# Side-chain changes in a minibinder for a bacterial helix-turn-helix protein

The target is a bacterial DNA-binding helix-turn-helix protein.

Target sequence: MSSFGDKVKKLRKEKGWSQDEFASKIGVHGRHIGKYENGSTMPNSETVIKMAKVFEVSTDYLLLGEGNANPTSKIRDQALLKEFEIVDQMNDKDREVIKSLIDAFIKKGRMEQVLGK

Starting minibinder: SRLIRKQREAAMAGINFINKVYDIIEPGNATPEQIRELIRIAKATLQILRDQIAEVEASGQLDDDSIRIFYMALKALATAHEEMIADLKDALQ

Predicted starting complex, target first:
């Protein structure tokens, strides 16, 4: 059963980082890493967000203690890359439609801001 | 194939309409009459998208990567049009 501290320690070691290197990447003193990893202190939400960012995992994975969080995030990213490879191999007409779709959805997001969404 | 061409045409209708809504709404001064017209056209465009989605689902060809990708695009466009209709109706309030 992974605790938050155990999970942070595991992820740090998988990246090959010392505690001091990890602390530098997230803007805390190295002694705080030891406390986070052994569970004596819980980092604030800002620090958890920075941890998630540098580890390239979700905050839900870090906080919820799930045993296999990485495959779902990895599969989603890998599936996106596979889909872009397929789009890249499409004929010119079909590929331009997909590019136009992306552009239109960007505009939709901007329109939602104008409408106060 | 003919199915991909029809998917492409339906997708472009949805794409072109999103761009039109953006052009009219982005300046921030759309009139209620313009918004009501956009809602009417959005509903017609949504029906075009739904009809093509149904045709693709009935075709049994979703194992083809290009047909599947356009199918997902059509579904995303239909959802976007549903959302745009709701947002435009709220803007009339």
């Amino acid at each position: 059963m992974s605790s938050f501290g155990d999970k942070v320690k595991k992820l740090r070691k998988e990246k090959g980082w010392s505690q001091d290197e990890f602390a530098s990447k997230i803007g805390v003193h190295g002694r705080h890493i030891g406390k986070y990893e052994n569970g004596s202190t819980m980092p604030n939400s800002e620090t958890v967000i920075k941890m998630a960012k540098v580890f390239e995992v979700s905050t839900d994975y870090l906080l919820l203690g799930e045993g296999n969080a990485n495959p779902t995030s990895k599969i989603r990213d890998q599936a996106l890359l596979k889909e872009f490879e397929i789009v890249d191999q499409m004929n010119d007409k079909d590929r331009e439609v997909i590019k136009s779709l992306i552009d239109a959805f960007i505009k939709k997001g901007r329109m939602e801001q104008v409408l106060g969404k | 194939s003919r199915l991909i061409r029809k998917q492409r045409e339906a997708a472009m209708a949805g794409i072109n309409f999103i761009n039109k809504v953006y052009d009219i709404i982005e300046p921030g001064n759309a009139t209620p009459e313009q918004i009501r017209e956009l809602i009417r056209i959005a509903k017609a465009t949504l029906q075009i998208l739904r009809d093509q989605i149904a045709e693709v689902e009935a075709s049994g060809q979703l194992d083809d990567d290009s047909i599947r990708i356009f199918y997902m695009a059509l579904k995303a466009l239909a959802t976007a049009h549903e959302e745009m209709i709701a947002d435009l109706k709220d803007a009339l309030q």

Every structure and binding outcome here is predicted from models of the two proteins together, not measured.

1. The first candidate makes two changes in the binder's third helix, R68V and F70H. Arg68 forms a salt bridge with target Glu83, while Phe70 rests against target Met90, Asp94, Val97 and Ile98. The predicted verdict is destabilizing for binding, so the start remains the running best. Val68 has no steady partner, and His70 keeps only target Asp94. Both His70 and binder Ser66 hydrogen-bond to that residue, which probably cannot repay the lost salt bridge and hydrophobic packing.

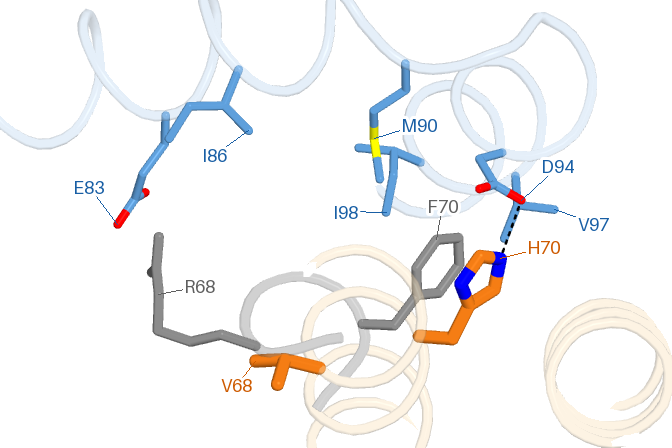
R68V and F70H near target Glu83, Met90 and Asp94, with old side chains gray, new ones orange and target residues blue. Here and below, any dashes link polar atoms that lie close in one sampled model; the discussion ignores those that don't recur across predictions.

2. R68M replaces the same partner of target Glu83, and A73Y enlarges an alanine that grazes target Leu101. When both are introduced, the predicted complex is far weaker, and they are dropped. The binder cannot be placed reliably. Tyrosine may crowd the interface, but its effect cannot be separated from losing the arginine.

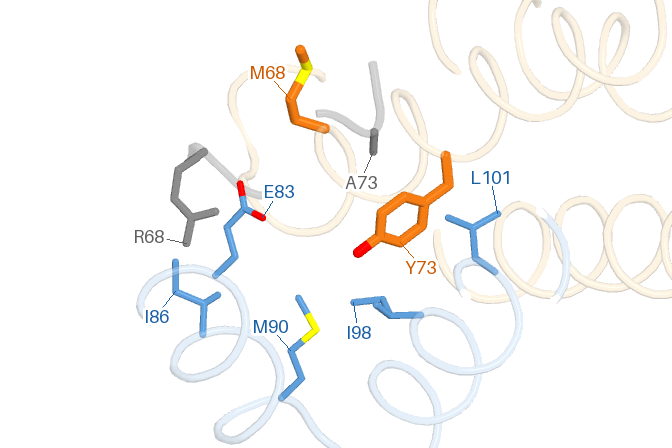
R68M and A73Y with target Glu83, Ile98 and Leu101.

3. R8Y and E26F both fall in the binder's first helix. Arg8 lies against target Lys93 and Val97 and pairs with target Asp94, while Glu26 only brushes target Val114. With these changes, the binder's modeled hold loosens sharply, and neither is kept. No dependable binding position emerges, though the missing Arg8 salt bridge is a plausible cause.

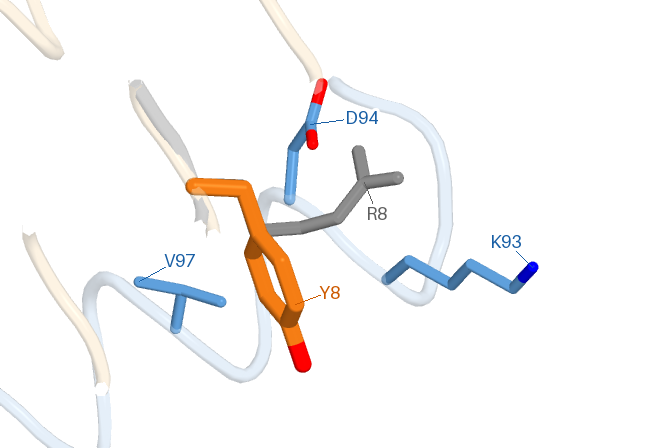
R8Y, laid onto the earlier design's pose, with target Lys93, Asp94 and Val97.

4. E26L alters that light contact with target Val114, and I69E replaces an isoleucine nestled against target Ile86, Val87 and Met90. Computed binding is much weaker, so the pair is set aside. The arrangement of the complex is uncertain, but pushing a charge into a hydrophobic patch is likely to be costly.

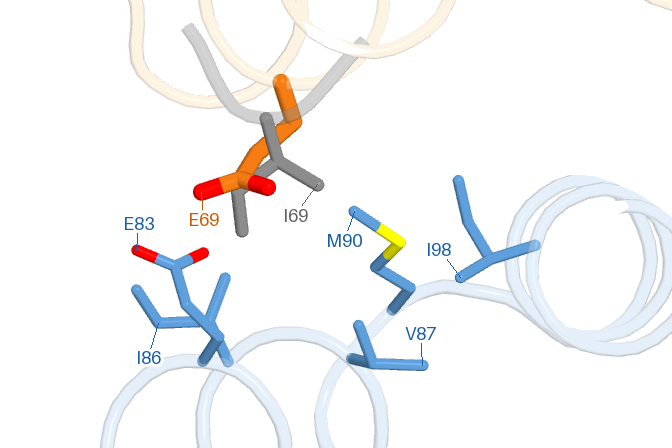
I69E with target Ile86, Val87 and Met90.

5. I25Y changes a first-helix residue that touches target Met111, Val114 and Leu115. In its presence, predicted binding appears essentially unaffected, and Ile25 stays. The tyrosine only skims target Met111, and binder Asp90 loses its salt bridge to target Lys117. This suggests that neither the bridge nor the packing at position 25 is essential.

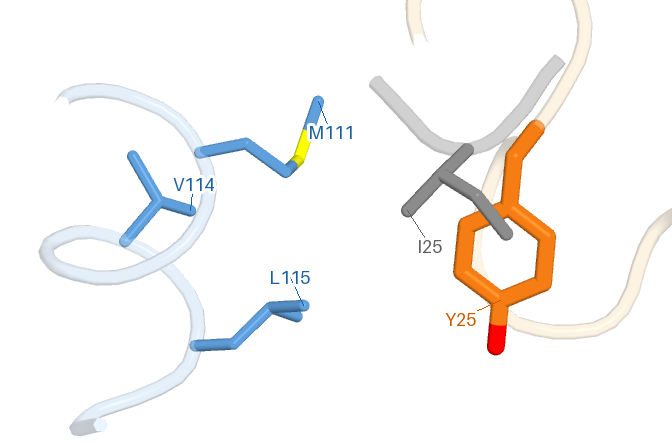
I25Y with target Met111, Val114 and Leu115.

6. R8L removes the arginine paired with target Asp94, and A80T replaces a third-helix alanine tucked against target Phe105 and Lys108. The predicted verdict is strongly destabilizing for binding, and both are discarded. With no trustworthy pose to inspect, the cause could be the lost charge, a branched threonine in a tight space, or both.

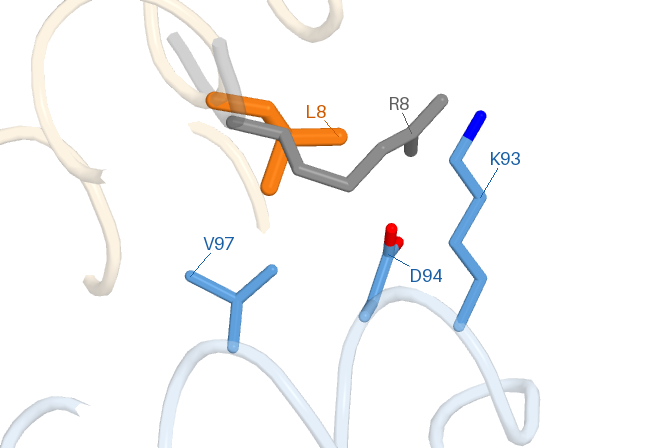
R8L with target Lys93, Asp94 and Val97.

7. F70L swaps out the ring that covers target Met90, Asp94, Val97 and Ile98. When it is introduced, the modeled complex is about as tight as before, and Phe70 stays. Leucine retains only target Val97, but binder Ile69 picks up target Ile98 and binder Ile18 reaches target Phe105. A smaller hydrophobic residue seems tolerable, perhaps because others compensate.

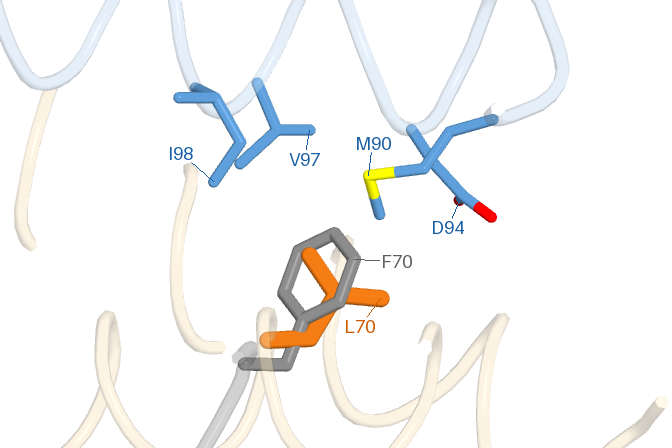
F70L with target Met90, Asp94, Val97 and Ile98.

8. A11R lengthens a first-helix alanine just within reach of target Val97, while F70G removes the ring from the same patch. With both, the predicted hold loosens, so the start is still the running best. The model cannot settle on a placement. Glycine may leave a cavity and weaken the helix, although the arginine could also be responsible.

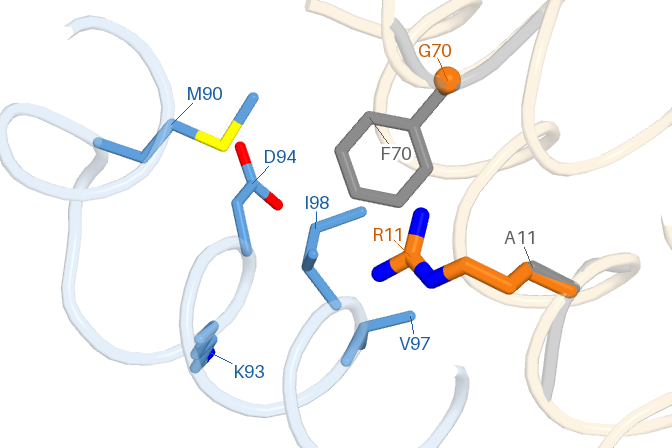
A11R and F70G, laid onto the earlier design's pose, with target Met90, Asp94 and Val97.

9. E26M alone replaces the glutamate that brushes target Val114. Computed binding is tighter, and this candidate becomes the running best. Met26 settles against target Met111 and Val114, although binder Asp87 and Asp90 give up contacts with target Lys117. A flexible, nonpolar side chain probably suits this greasy surface better than a charged one. Phenylalanine and leucine came paired with other changes, so their own effects here remain unknown.

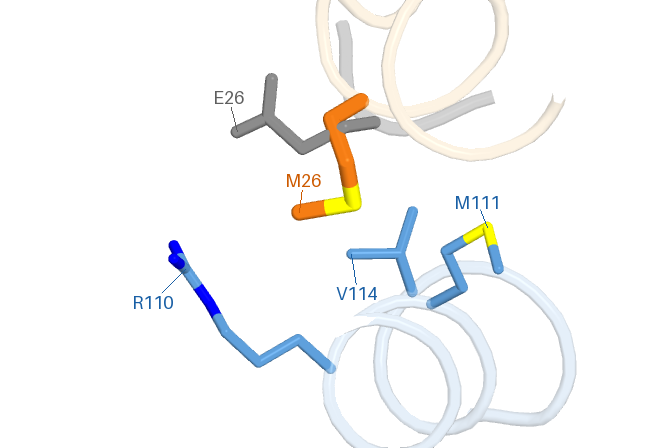
E26M with target Arg110, Met111 and Val114.

10. I15L moves a branch on the first-helix side chain that meets target Ser100 and Leu101. In its presence, predicted binding appears greatly diminished, and Ile15 is retained. Leucine touches the same residues, so the contacts do not explain the loss. Exact shape may matter here.

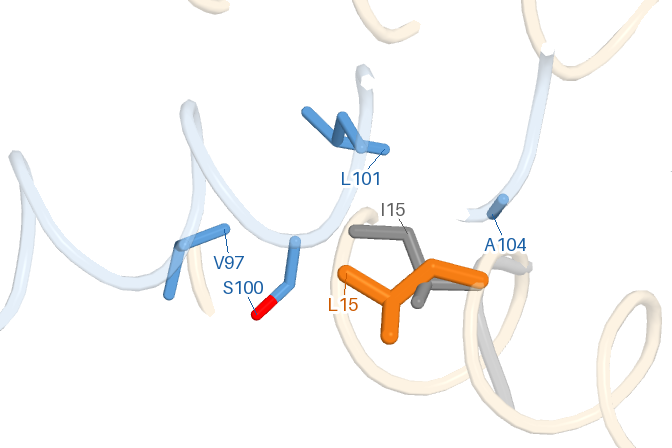
I15L with target Ser100, Leu101 and Ala104.

11. A11I and S66T enlarge two small residues, which lightly touch target Val97 and Met90, respectively. The predicted verdict is stabilizing for binding, and both join E26M in the running best. Each now packs against the residue it previously grazed. Binder Ile15 also gains target Ala104, while binder Ile69 loses target Val87. The added carbon probably fills gaps, though neither change can be credited alone.

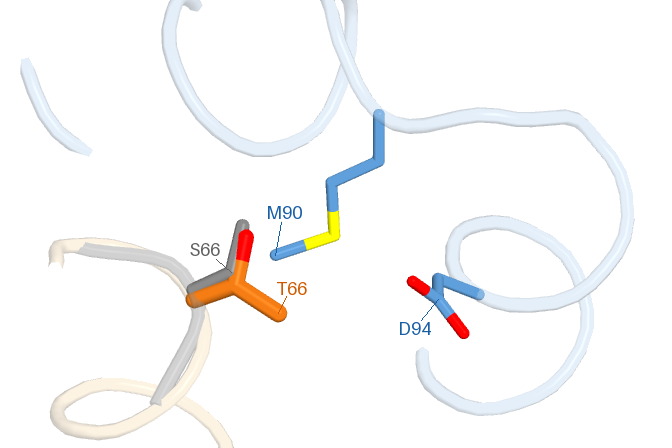
S66T with target Met90 and Asp94.

12. L77F puts a ring in the middle of the third helix, where leucine meets target Leu101 and Phe105. When it is introduced, the predicted complex is far weaker, and Leu77 stays. Phe77 keeps both partners and adds target Ala104, while binder Asp87 reaches target Leu115. These gains do not explain the outcome, but the ring may be too bulky for a comfortable fit.

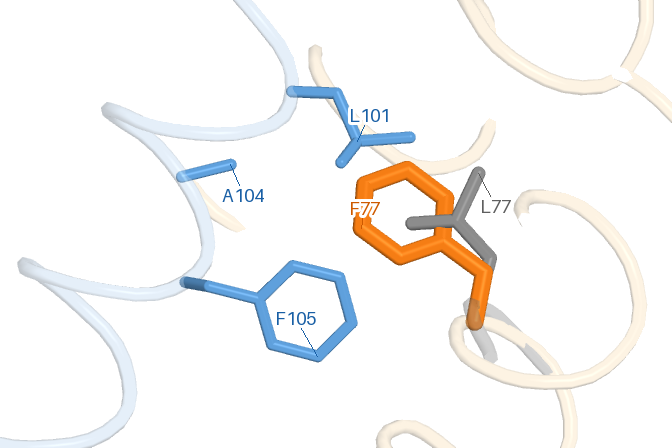
L77F with target Leu101, Ala104 and Phe105.

13. A91L extends an alanine near the end of the third helix that scarcely reaches target Leu115. With it, the modeled hold tightens, and the change is carried into the running best. Leu91 packs against target Leu115, and binder Asp90 regains its salt bridge to target Lys117. Extending hydrophobic contact at the interface edge is the likely benefit.

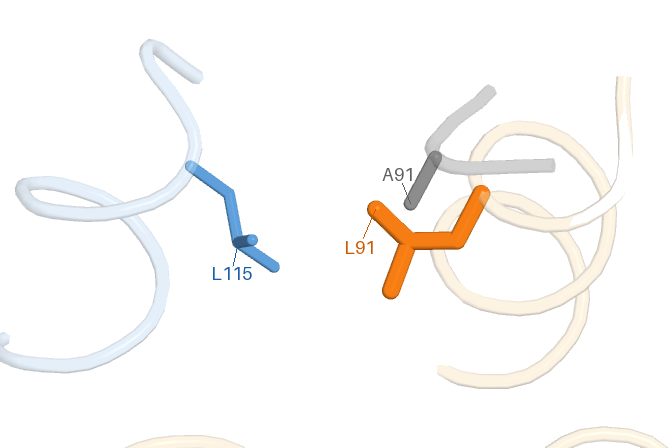
A91L with target Leu115.

14. I18V trims a first-helix residue that lies against target Ala104 and Phe105. Computed binding is about unaltered, so the running best keeps Ile18. Valine holds on to target Ala104 alone, suggesting that the extra reach contributes little.

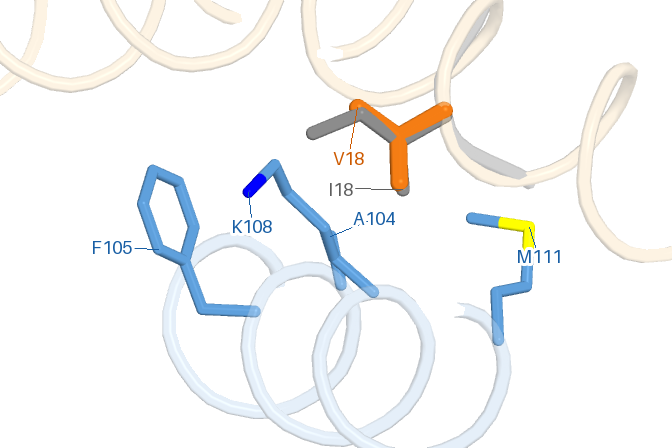
I18V with target Ala104 and Phe105.

15. R8D reverses the charge that pairs with target Asp94, and N19D replaces an asparagine hydrogen-bonded to target Lys107. In their presence, predicted binding appears diminished, and neither is adopted. Asp19 forms a salt bridge with target Lys107, but Asp8 loses the arginine's packing and sits near the negative target Asp94. The damage at position 8 probably outweighs any gain at 19.

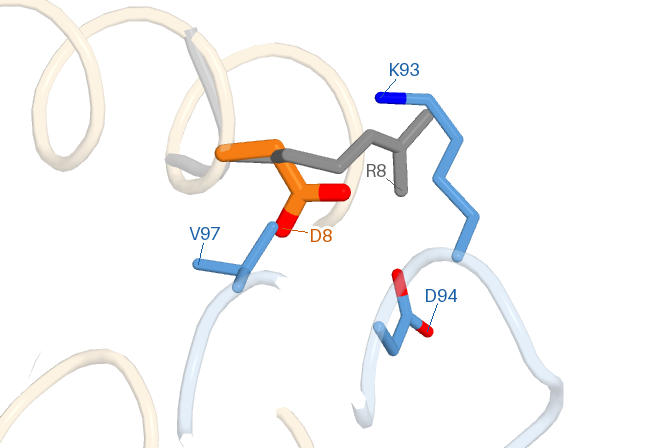
R8D with target Lys93, Asp94 and Val97.

16. L77P substitutes proline for the leucine against target Leu101 and Phe105. The predicted verdict is destabilizing for binding, and the change is dropped. Proline keeps both partners, but contacts shift elsewhere: binder Ile15 and Tyr22 lose some packing, while binder Ile25 and Ile69 gain some. Proline cannot donate a backbone hydrogen bond, so it may distort the helix.

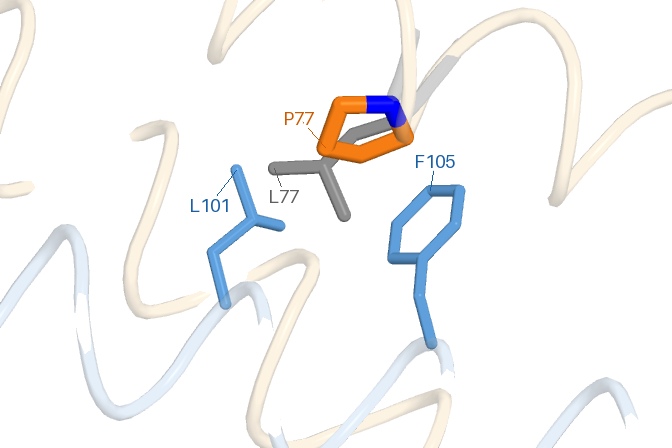
L77P with target Leu101 and Phe105.

The best design overall is candidate 13, which carries A11I, E26M, S66T and A91L. It is predicted to bind far better than the start, and its interface is modeled with confidence.

Final sequence: SRLIRKQREAIMAGINFINKVYDIIMPGNATPEQIRELIRIAKATLQILRDQIAEVEASGQLDDDTIRIFYMALKALATAHEEMIADLKDLLQ

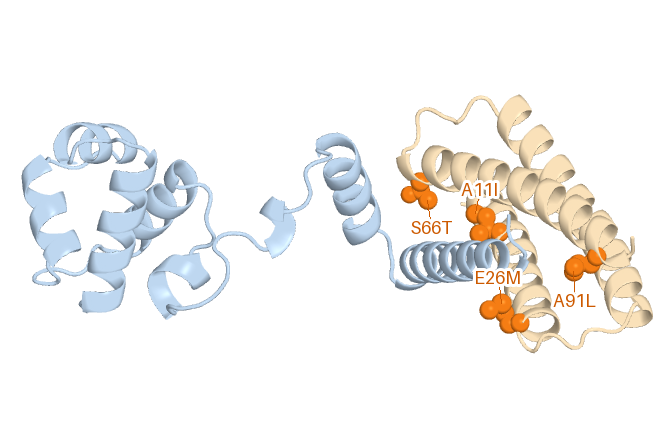
The final complex, with the target pale blue, the binder pale orange and side chains that differ from the start as orange spheres.

The predictions favor a largely hydrophobic face on the binder's first and third helices. At its center, Ile15 and Leu77 meet target Leu101, with Leu77 and Ala80 against target Phe105. Toward one end, Ile69 and Phe70 cover the patch around target Met90, and leucine can stand in at position 70. The gains come from added nonpolar contact where the binder had only grazed the target: Met26 on target Met111 and Val114, Leu91 on target Leu115, and Ile11 together with Thr66 on target Val97 and Met90. Binder positions 18 and 25 appear more forgiving.

Around that face, the predictions favor keeping Arg8 and Arg68 opposite target Asp94 and Glu83, although neither was changed in isolation. They disfavor reshaping Ile15 to leucine and placing phenylalanine or proline at 77. Paired changes also caution against a negative charge at binder position 8 or 69, histidine or glycine at 70, and extra bulk at 73 or 80.